The target is protein H8D38_04480, from Archaea.

Target sequence: MNEEDKKLLLKLAREAIVTHFKRQEPNINDVMHLNEEQGVFVTLHKNKQLRGCIGFPEPIMSLYKAVIEAAREAAFGDPRFPLLTKDELRDVEIEISVITVPELIKVNDSTEYTKNISIGRNGLIIRSVHGSGLLLPQVAIEHNFTVGQFLNCLCQKAGLPFSAWEDLNNQIYKFQAEVFSE

Starting binder sequence: QVRRFTAEEILAAYREFVEYLRENGIQFKSAGFNSEYIELLRDFLRNVRGLSDDETDRVVEMIMRLRAFGQ

Folding the sequences together gives this model.
Amino acid sequence: MNEEDKKLLLKLAREAIVTHFKRQEPNINDVMHLNEEQGVFVTLHKNKQLRGCIGFPEPIMSLYKAVIEAAREAAFGDPRFPLLTKDELRDVEIEISVITVPELIKVNDSTEYTKNISIGRNGLIIRSVHGSGLLLPQVAIEHNFTVGQFLNCLCQKAGLPFSAWEDLNNQIYKFQAEVFSE
Amino acid sequence: QVRRFTAEEILAAYREFVEYLRENGIQFKSAGFNSEYIELLRDFLRNVRGLSDDETDRVVEMIMRLRAFGQ
């Protein structure tokens, strides 16, 4: 994605939050060409701390529509945090992650995950009957994870034992992200 | 028989669930679909939205697939 379109999407994400306070919709005239269906996450940081991070890992809407929804969900729909207030906006930094279609990692043995997962390149999803979790690829870099530590954290996010990824009945998917921020 | 739900319907149902959590003072520290969170979602869908058991199963599955916490 070119740098101009990244700036347009970051501006759109901020406008989606601002216009929500006004019960209005953001202006989409400059972004309607960004209409490919793609998965997306919006991350909000306040004073370098996570303030919300919500997204749509499957390509179910046009990219610009997905950015509007993900920005509003991160601000107002993340149950880990109170609703974002108007006064917080000036202290908020926006990050967007546009993701590839998640693909199932097929292995014969759990020791093969290290050659199928690239730290800093891959995000991960675990899906189980008992829970699911997702981690964006930048999280592994931010925490200096090994592949095993990344998988352990992923299982913990899903409410599963740290080693649940060793059970090949749990479905693990990988994806890549293009990450950009204000 | 489980009817099919549109993605818009699934995301709207989840938005209502998050509002329900806030109205009841429920806040989660960890952001994944663990068993406690899933049970609350199932209870909401069955008891507040009036969905059948089969509809509830389908909606929970779709929510877990279509919407995620990124960190």

Every structure and binding outcome described here was computed, and none was measured.

## Mutant 1: Ala68 to Gly

The binder's Ala68, in its C-terminal loop, rested against target Phe41, Pro57 and Leu134 and made a backbone hydrogen bond with Gly55. Swapped to Gly, it gave a mutant predicted to match the starting design, which remained the best design so far. The packing vanished but the hydrogen bond survived, suggesting that the backbone mattered more here than the methyl group.

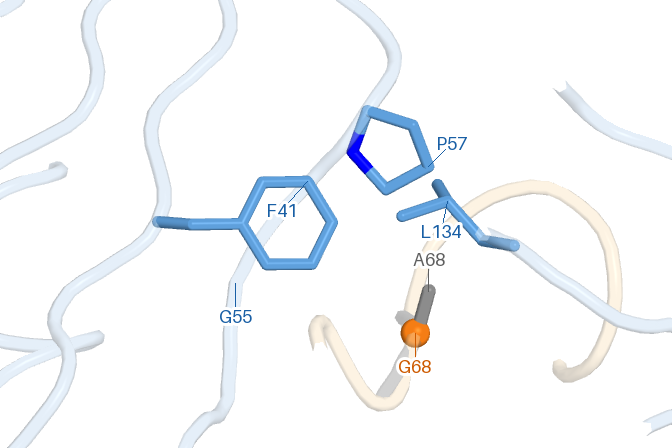
Ala68 to Gly beside target Phe41, Gly55, Pro57 and Leu134, with the old side chain gray, the new one orange and target residues blue. Here and below, any dashes link polar atoms that lie close in one sampled model; only those that persist from model to model count as bonds in the text.

## Mutant 2: Ser30 to Tyr, Met64 to Thr

The binder's loop residue Ser30 grazed target Arg80 and Lys157, while Met64, in helix 3, lay against Gly131 and Ser132. Together the swaps tended to leave predicted binding alone and were not kept. Tyr30 only brushed Arg80, and Thr64 only brushed Ser132. New contacts elsewhere, including a salt bridge from binder Arg65 to target Glu58, may have offset the lost packing.

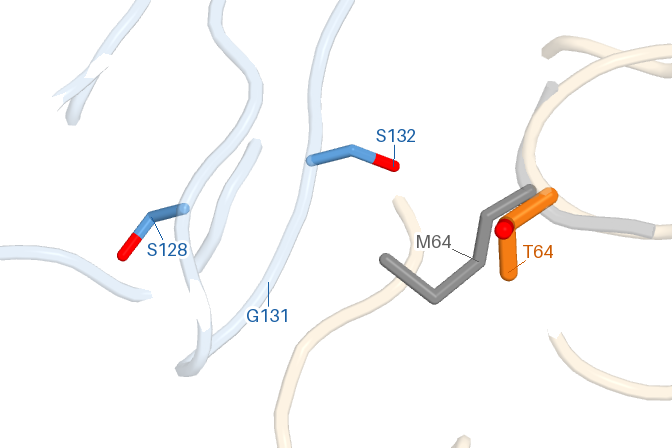
Met64 to Thr near target Ser128, Gly131 and Ser132.

## Mutant 3: Gly32 to Asn

Gly32, in the loop before the binder's helix 2, lightly touched target Ser132 and Lys157. The Asn mutant was expected to bind less tightly than the best design so far. Asn32 retained only a faint contact with Lys157. The contacts explained little, though the loop may have needed a backbone shape that glycine adopts most easily.

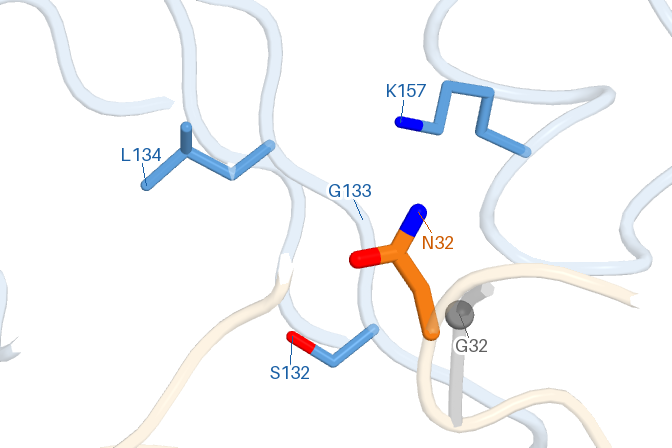
Gly32 to Asn near target Ser132, Gly133, Leu134 and Lys157.

## Mutant 4: Gln27 to Glu, Leu66 to Ala

The binder's loop residue Gln27 hydrogen-bonded to the backbone of target Arg80, and Leu66, in helix 3, packed against Glu58 and Ile60. These swaps made a looser binder in the prediction. Glu27 held no lasting contact, and Ala66 merely skimmed target Gly55, Phe56, Pro57 and Ile60. Losing leucine's hydrophobic bulk was a plausible cause, but the swaps were not separated.

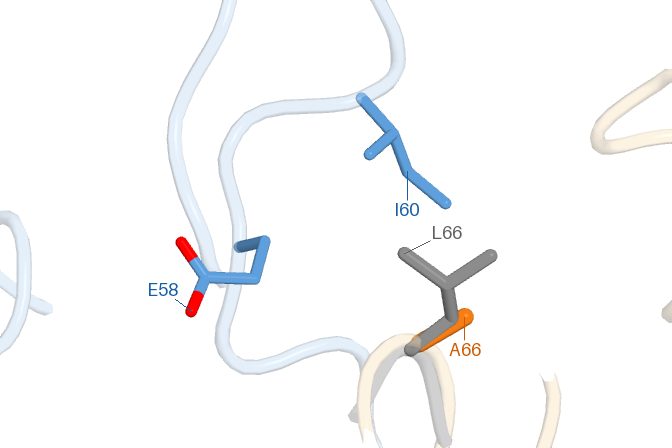
Leu66 to Ala near target Glu58 and Ile60.

## Mutant 5: Gln27 to Ser

This swap shortened the binder side chain that reached the backbone of target Arg80. In predicted standing, the mutant was level with the best design so far and was not adopted. Ser27 made no persistent contact, so the hydrogen bond appeared dispensable. That cast more suspicion on Ala66 in the previous mutant.

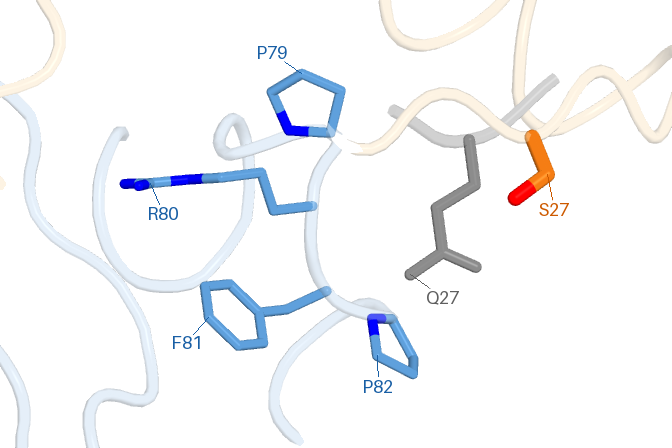
Gln27 to Ser near target Pro79, Arg80, Phe81 and Pro82.

## Mutant 6: Ala68 to Val

Here the binder's Ala68, bonded to target Gly55 and nestled against Phe41, Pro57 and Leu134, received a larger side chain. The swap greatly worsened predicted binding. Val68 kept all those contacts, but binder Gly70 lost its backbone hydrogen bond to target Leu136. The branched side chain probably crowded the site and pushed the neighboring backbone out of position.

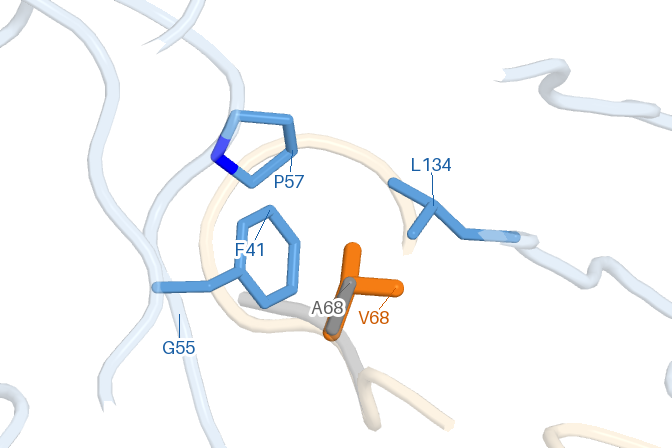
Ala68 to Val beside target Phe41, Gly55, Pro57 and Leu134.

## Mutant 7: Ala31 to Arg, Leu66 to Gly

The binder's loop residue Ala31 sat against target Arg80 and hydrogen-bonded through its backbone to Lys157, while Leu66 covered Glu58 and Ile60. The mutant was expected to bind far less tightly than the best design so far. Both new residues made only glancing contacts, and binder Arg15 lost its salt bridge to target Glu73. Arg31 put a positive charge beside two others, and Gly66 removed packing and may have loosened the helix end. Either could have been responsible.

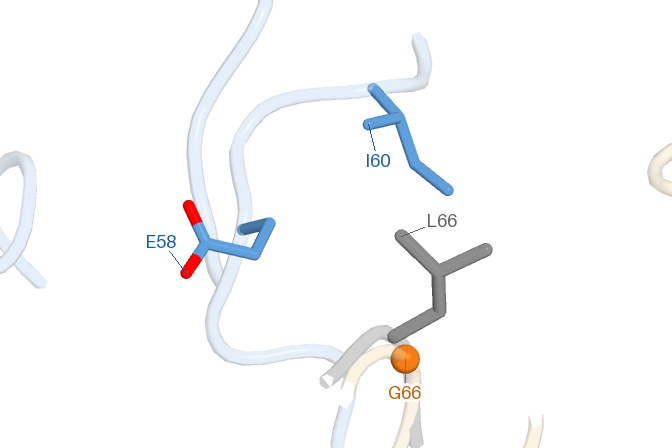
Leu66 to Gly near target Glu58 and Ile60.

## Mutant 8: Arg67 to Val

Arg67, in the binder's C-terminal loop, packed against target Ile54, formed a salt bridge with Glu73 and hydrogen-bonded to the Gly77 backbone. Swapping it to Val made a tighter binder in the prediction, and this became the best design so far.

Val67 only brushed target Ile54 through Pro57, while binder Tyr14 now packed against Glu73 and bonded to the Gly77 backbone. Tyr14 may have taken over arginine's role without the cost of fixing a long, flexible side chain in place. It had made the same contacts in mutant 7, however, so they alone did not guarantee a gain.

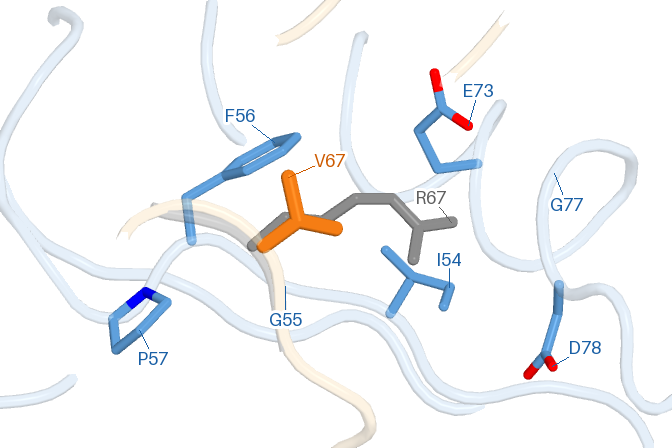
Arg67 to Val among target Ile54, Gly55, Phe56, Pro57, Glu73, Gly77 and Asp78.

## Mutant 9: Asn34 to Met, Ala68 to Gly

Asn34, in the binder's helix 2, grazed target His130, Ala158 and Gly159, and Ala68 still lay against Phe41, Pro57 and Leu134. The mutant was predicted to outperform the Val67 design, so it became the best design so far, carrying all three swaps.

Met34 packed against target Ala158, and Gly68 kept the bond to Gly55. Binder Phe28 and Phe33 also settled against target Arg80, and Gln27 against Phe81. Gly68 had been neutral in the starting design, which pointed toward methionine's nonpolar contact, but Met34 was never tested alone.

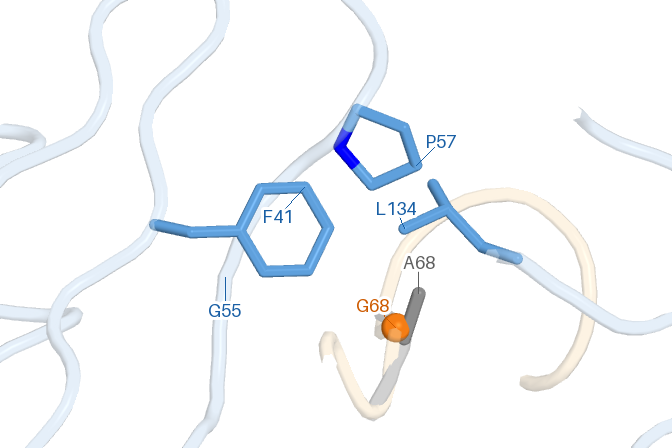
Ala68 to Gly beside target Phe41, Gly55, Pro57 and Leu134.

## Mutant 10: Gln27 to Glu

The binder's Gln27 now rested against target Arg80 and Phe81. Swapping it to Glu tended to leave predicted binding unchanged, and Gln was retained. Glu27 formed no stable contact, even with the positive Arg80 nearby. Binder Phe28 lost contacts with target Pro79 and Arg80 while Phe33 gained one with Pro79, suggesting that this region could rearrange at little cost.

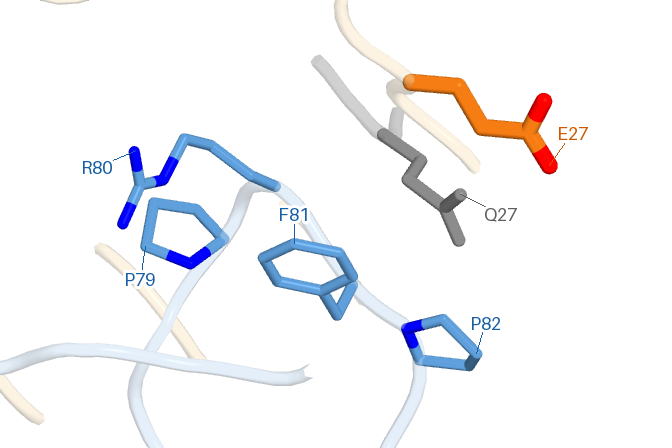
Gln27 to Glu near target Pro79, Arg80, Phe81 and Pro82.

## Mutant 11: Met64 to Gln

The binder's Met64 lay against target Ser132. The Gln mutant was expected to bind about as well as the best design so far and did not replace it. Gln64 hydrogen-bonded to both the backbone and the side chain of Ser132. Such bonds replace ones to water, which may explain why they brought no net advantage.

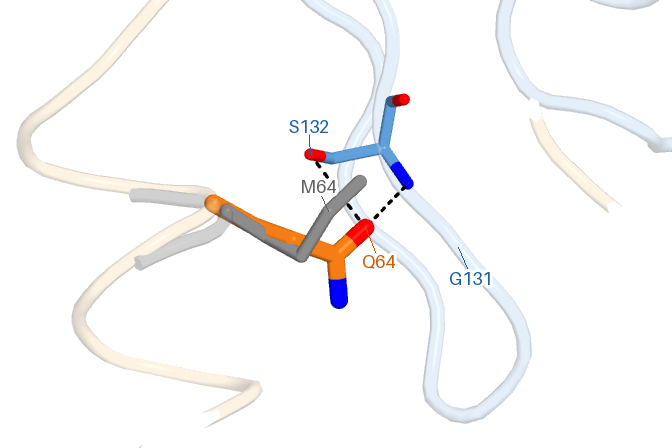
Met64 to Gln near target Gly131 and Ser132.

## Mutant 12: Tyr37 to Glu, Ile38 to Val

In the binder's helix 2, Tyr37 lightly touched target Pro79, and Ile38 lightly touched His130 and Gly131. The swaps made a much looser binder in the prediction. Neither new residue held a contact, and binder Phe33, Met34 and Gly70 lost their contacts with target Arg80, Ala158 and Leu136, respectively. One or both original residues may have braced the binder so that others could reach the target.

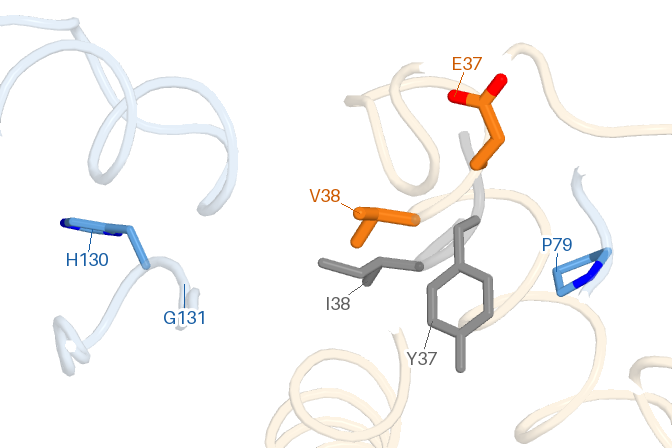
Tyr37 to Glu and Ile38 to Val near target Pro79, His130 and Gly131.

## Mutant 13: Val67 to Ser, Gly70 to Asp

The binder's Val67 skimmed target Ile54 and Gly55, while Gly70 made backbone hydrogen bonds with Cys53 and Leu136. This mutant was predicted to fall far below the best design so far. Ser67 still brushed Gly55, but Asp70 lost both bonds, and binder Arg22 let go of target Asp78 and Phe81. The close backbone pairing probably left no room for aspartate, although Ser67 may have contributed.

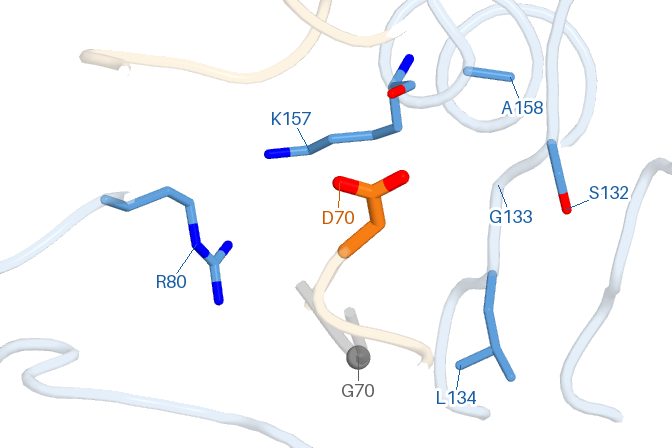
Gly70 to Asp near target Arg80, Ser132, Gly133, Leu134, Lys157 and Ala158, with the old binder laid onto the new pose.

## Mutant 14: Leu11 to Phe, Gln27 to Met

Leu11, in the binder's helix 1, packed against target Phe56, and Gln27 against Arg80 and Phe81. The pair of swaps worsened predicted binding. Phe11 reached Ile60 and Met61 as well as Phe56, and Met27 lay against Phe81 and Pro82, while binder Phe28 lost its packing on target Arg80. The added hydrophobic contacts did not explain the decline, and neither swap could be singled out.

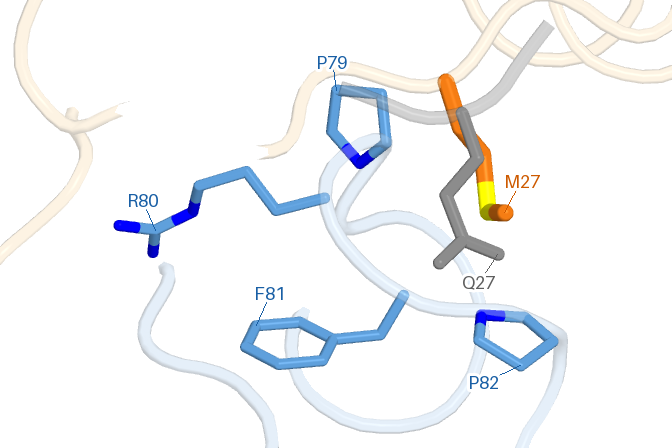
Gln27 to Met near target Pro79, Arg80, Phe81 and Pro82.

## Mutant 15: Arg15 to Ile

Arg15, in the binder's helix 1, formed salt bridges with target Glu69 and Glu73. The Ile mutant was expected to bind far less tightly than the best design so far. Ile15 hardly reached either glutamate, and binder Tyr14 and Arg22 lost backbone hydrogen bonds to target Gly77, Asp78 and Phe81. The charge pairing apparently anchored the helix and positioned its other contacts.

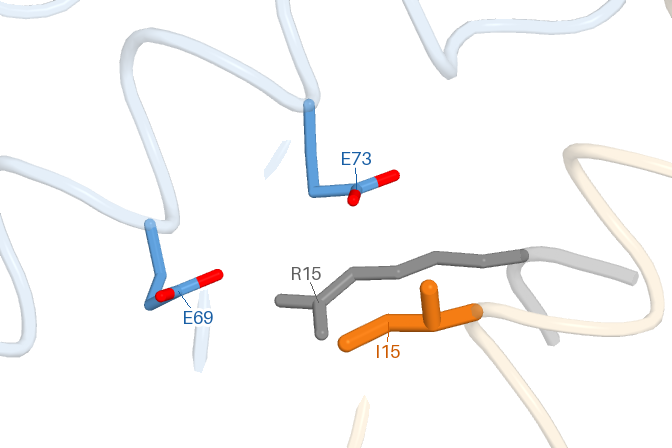
Arg15 to Ile near target Glu69 and Glu73.

## Mutant 16: Leu11 to Gln, Arg22 to His

The binder's Leu11 rested on target Phe56. Farther along helix 1, Arg22 hydrogen-bonded to the backbones of target Phe76, Asp78 and Phe81 and packed against Leu83. The swaps made a far looser binder in the prediction. Gln11 only grazed Ile60, His22 kept just the Leu83 contact, and binder Arg15 lost its bridge to target Glu73. Histidine lacks arginine's reach and many hydrogen bond donors, and glutamine is a poor partner for an aromatic patch, so both may have contributed.

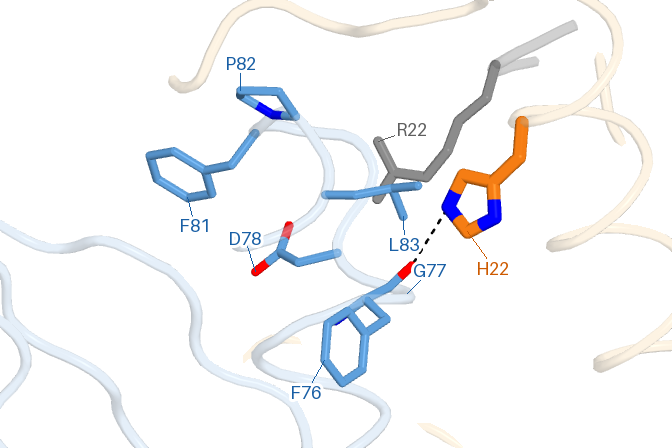
Arg22 to His near target Phe76, Gly77, Asp78, Phe81, Pro82 and Leu83.

## Mutant 17: Glu16 to Gln, Gly68 to Ser

Glu16, in the binder's helix 1, had no lasting target contact, and Gly68 bonded to the backbone of target Gly55. The mutant was predicted to match the best design so far and was not kept. Gln16 stayed out of contact, while Ser68 preserved the bond and restored packing against Phe41, Pro57 and Leu134. Serine, like alanine, seemed small enough for this site.

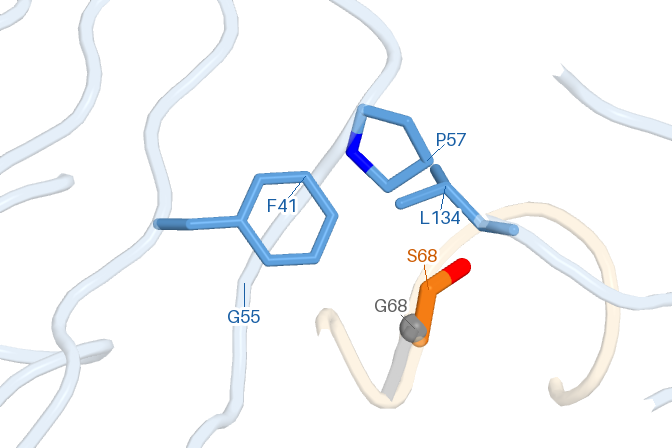
Gly68 to Ser beside target Phe41, Gly55, Pro57 and Leu134.

## What the predictions favored

The best design overall was mutant 9, which carried Asn34 to Met, Arg67 to Val and Ala68 to Gly. It was predicted to bind far better than the start, with a confidently modelled interface.

Final binder sequence: QVRRFTAEEILAAYREFVEYLRENGIQFKSAGFMSEYIELLRDFLRNVRGLSDDETDRVVEMIMRLVGFGQ

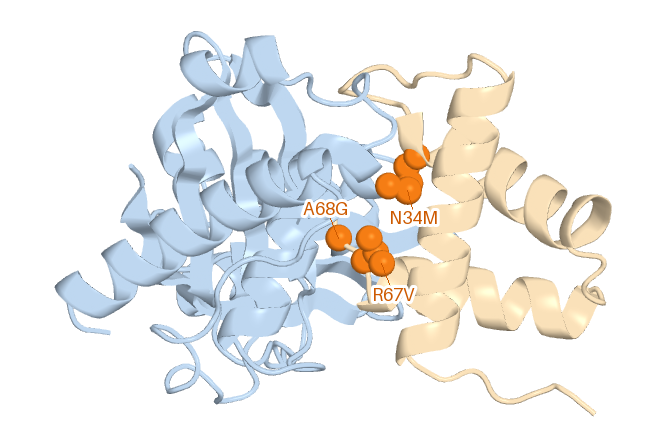
The final complex, with the target pale blue, the binder pale orange and side chains that differ from the start shown as orange spheres.

The predictions favored two main anchors. On the binder's helix 1, Arg15 paired with target Glu69 and Glu73, Arg22 bonded to the backbone from Phe76 to Phe81, Tyr14 bonded to Gly77, and Leu11 covered Phe56. In the binder's C-terminal loop, positions 68 and 70 paired with the target backbone, calling for Gly, Ala or Ser at 68 and probably Gly at 70. Binder Val67 was preferred to Arg, while Phe69 and Gln71, never varied, packed against target residues including Ile54 and Val139.

Between the anchors, the favored design placed Met34 against target Ala158 and retained Gly32, Tyr37 and Ile38. Binder positions 27 and 64 tolerated several polar side chains. The predictions argued against branching at 68, a side chain at 32 and loss of the charge at 15. From paired swaps only, they also cautioned against shrinking Leu66, replacing Leu11 or Arg22, and placing Arg at 31 or Asp at 70.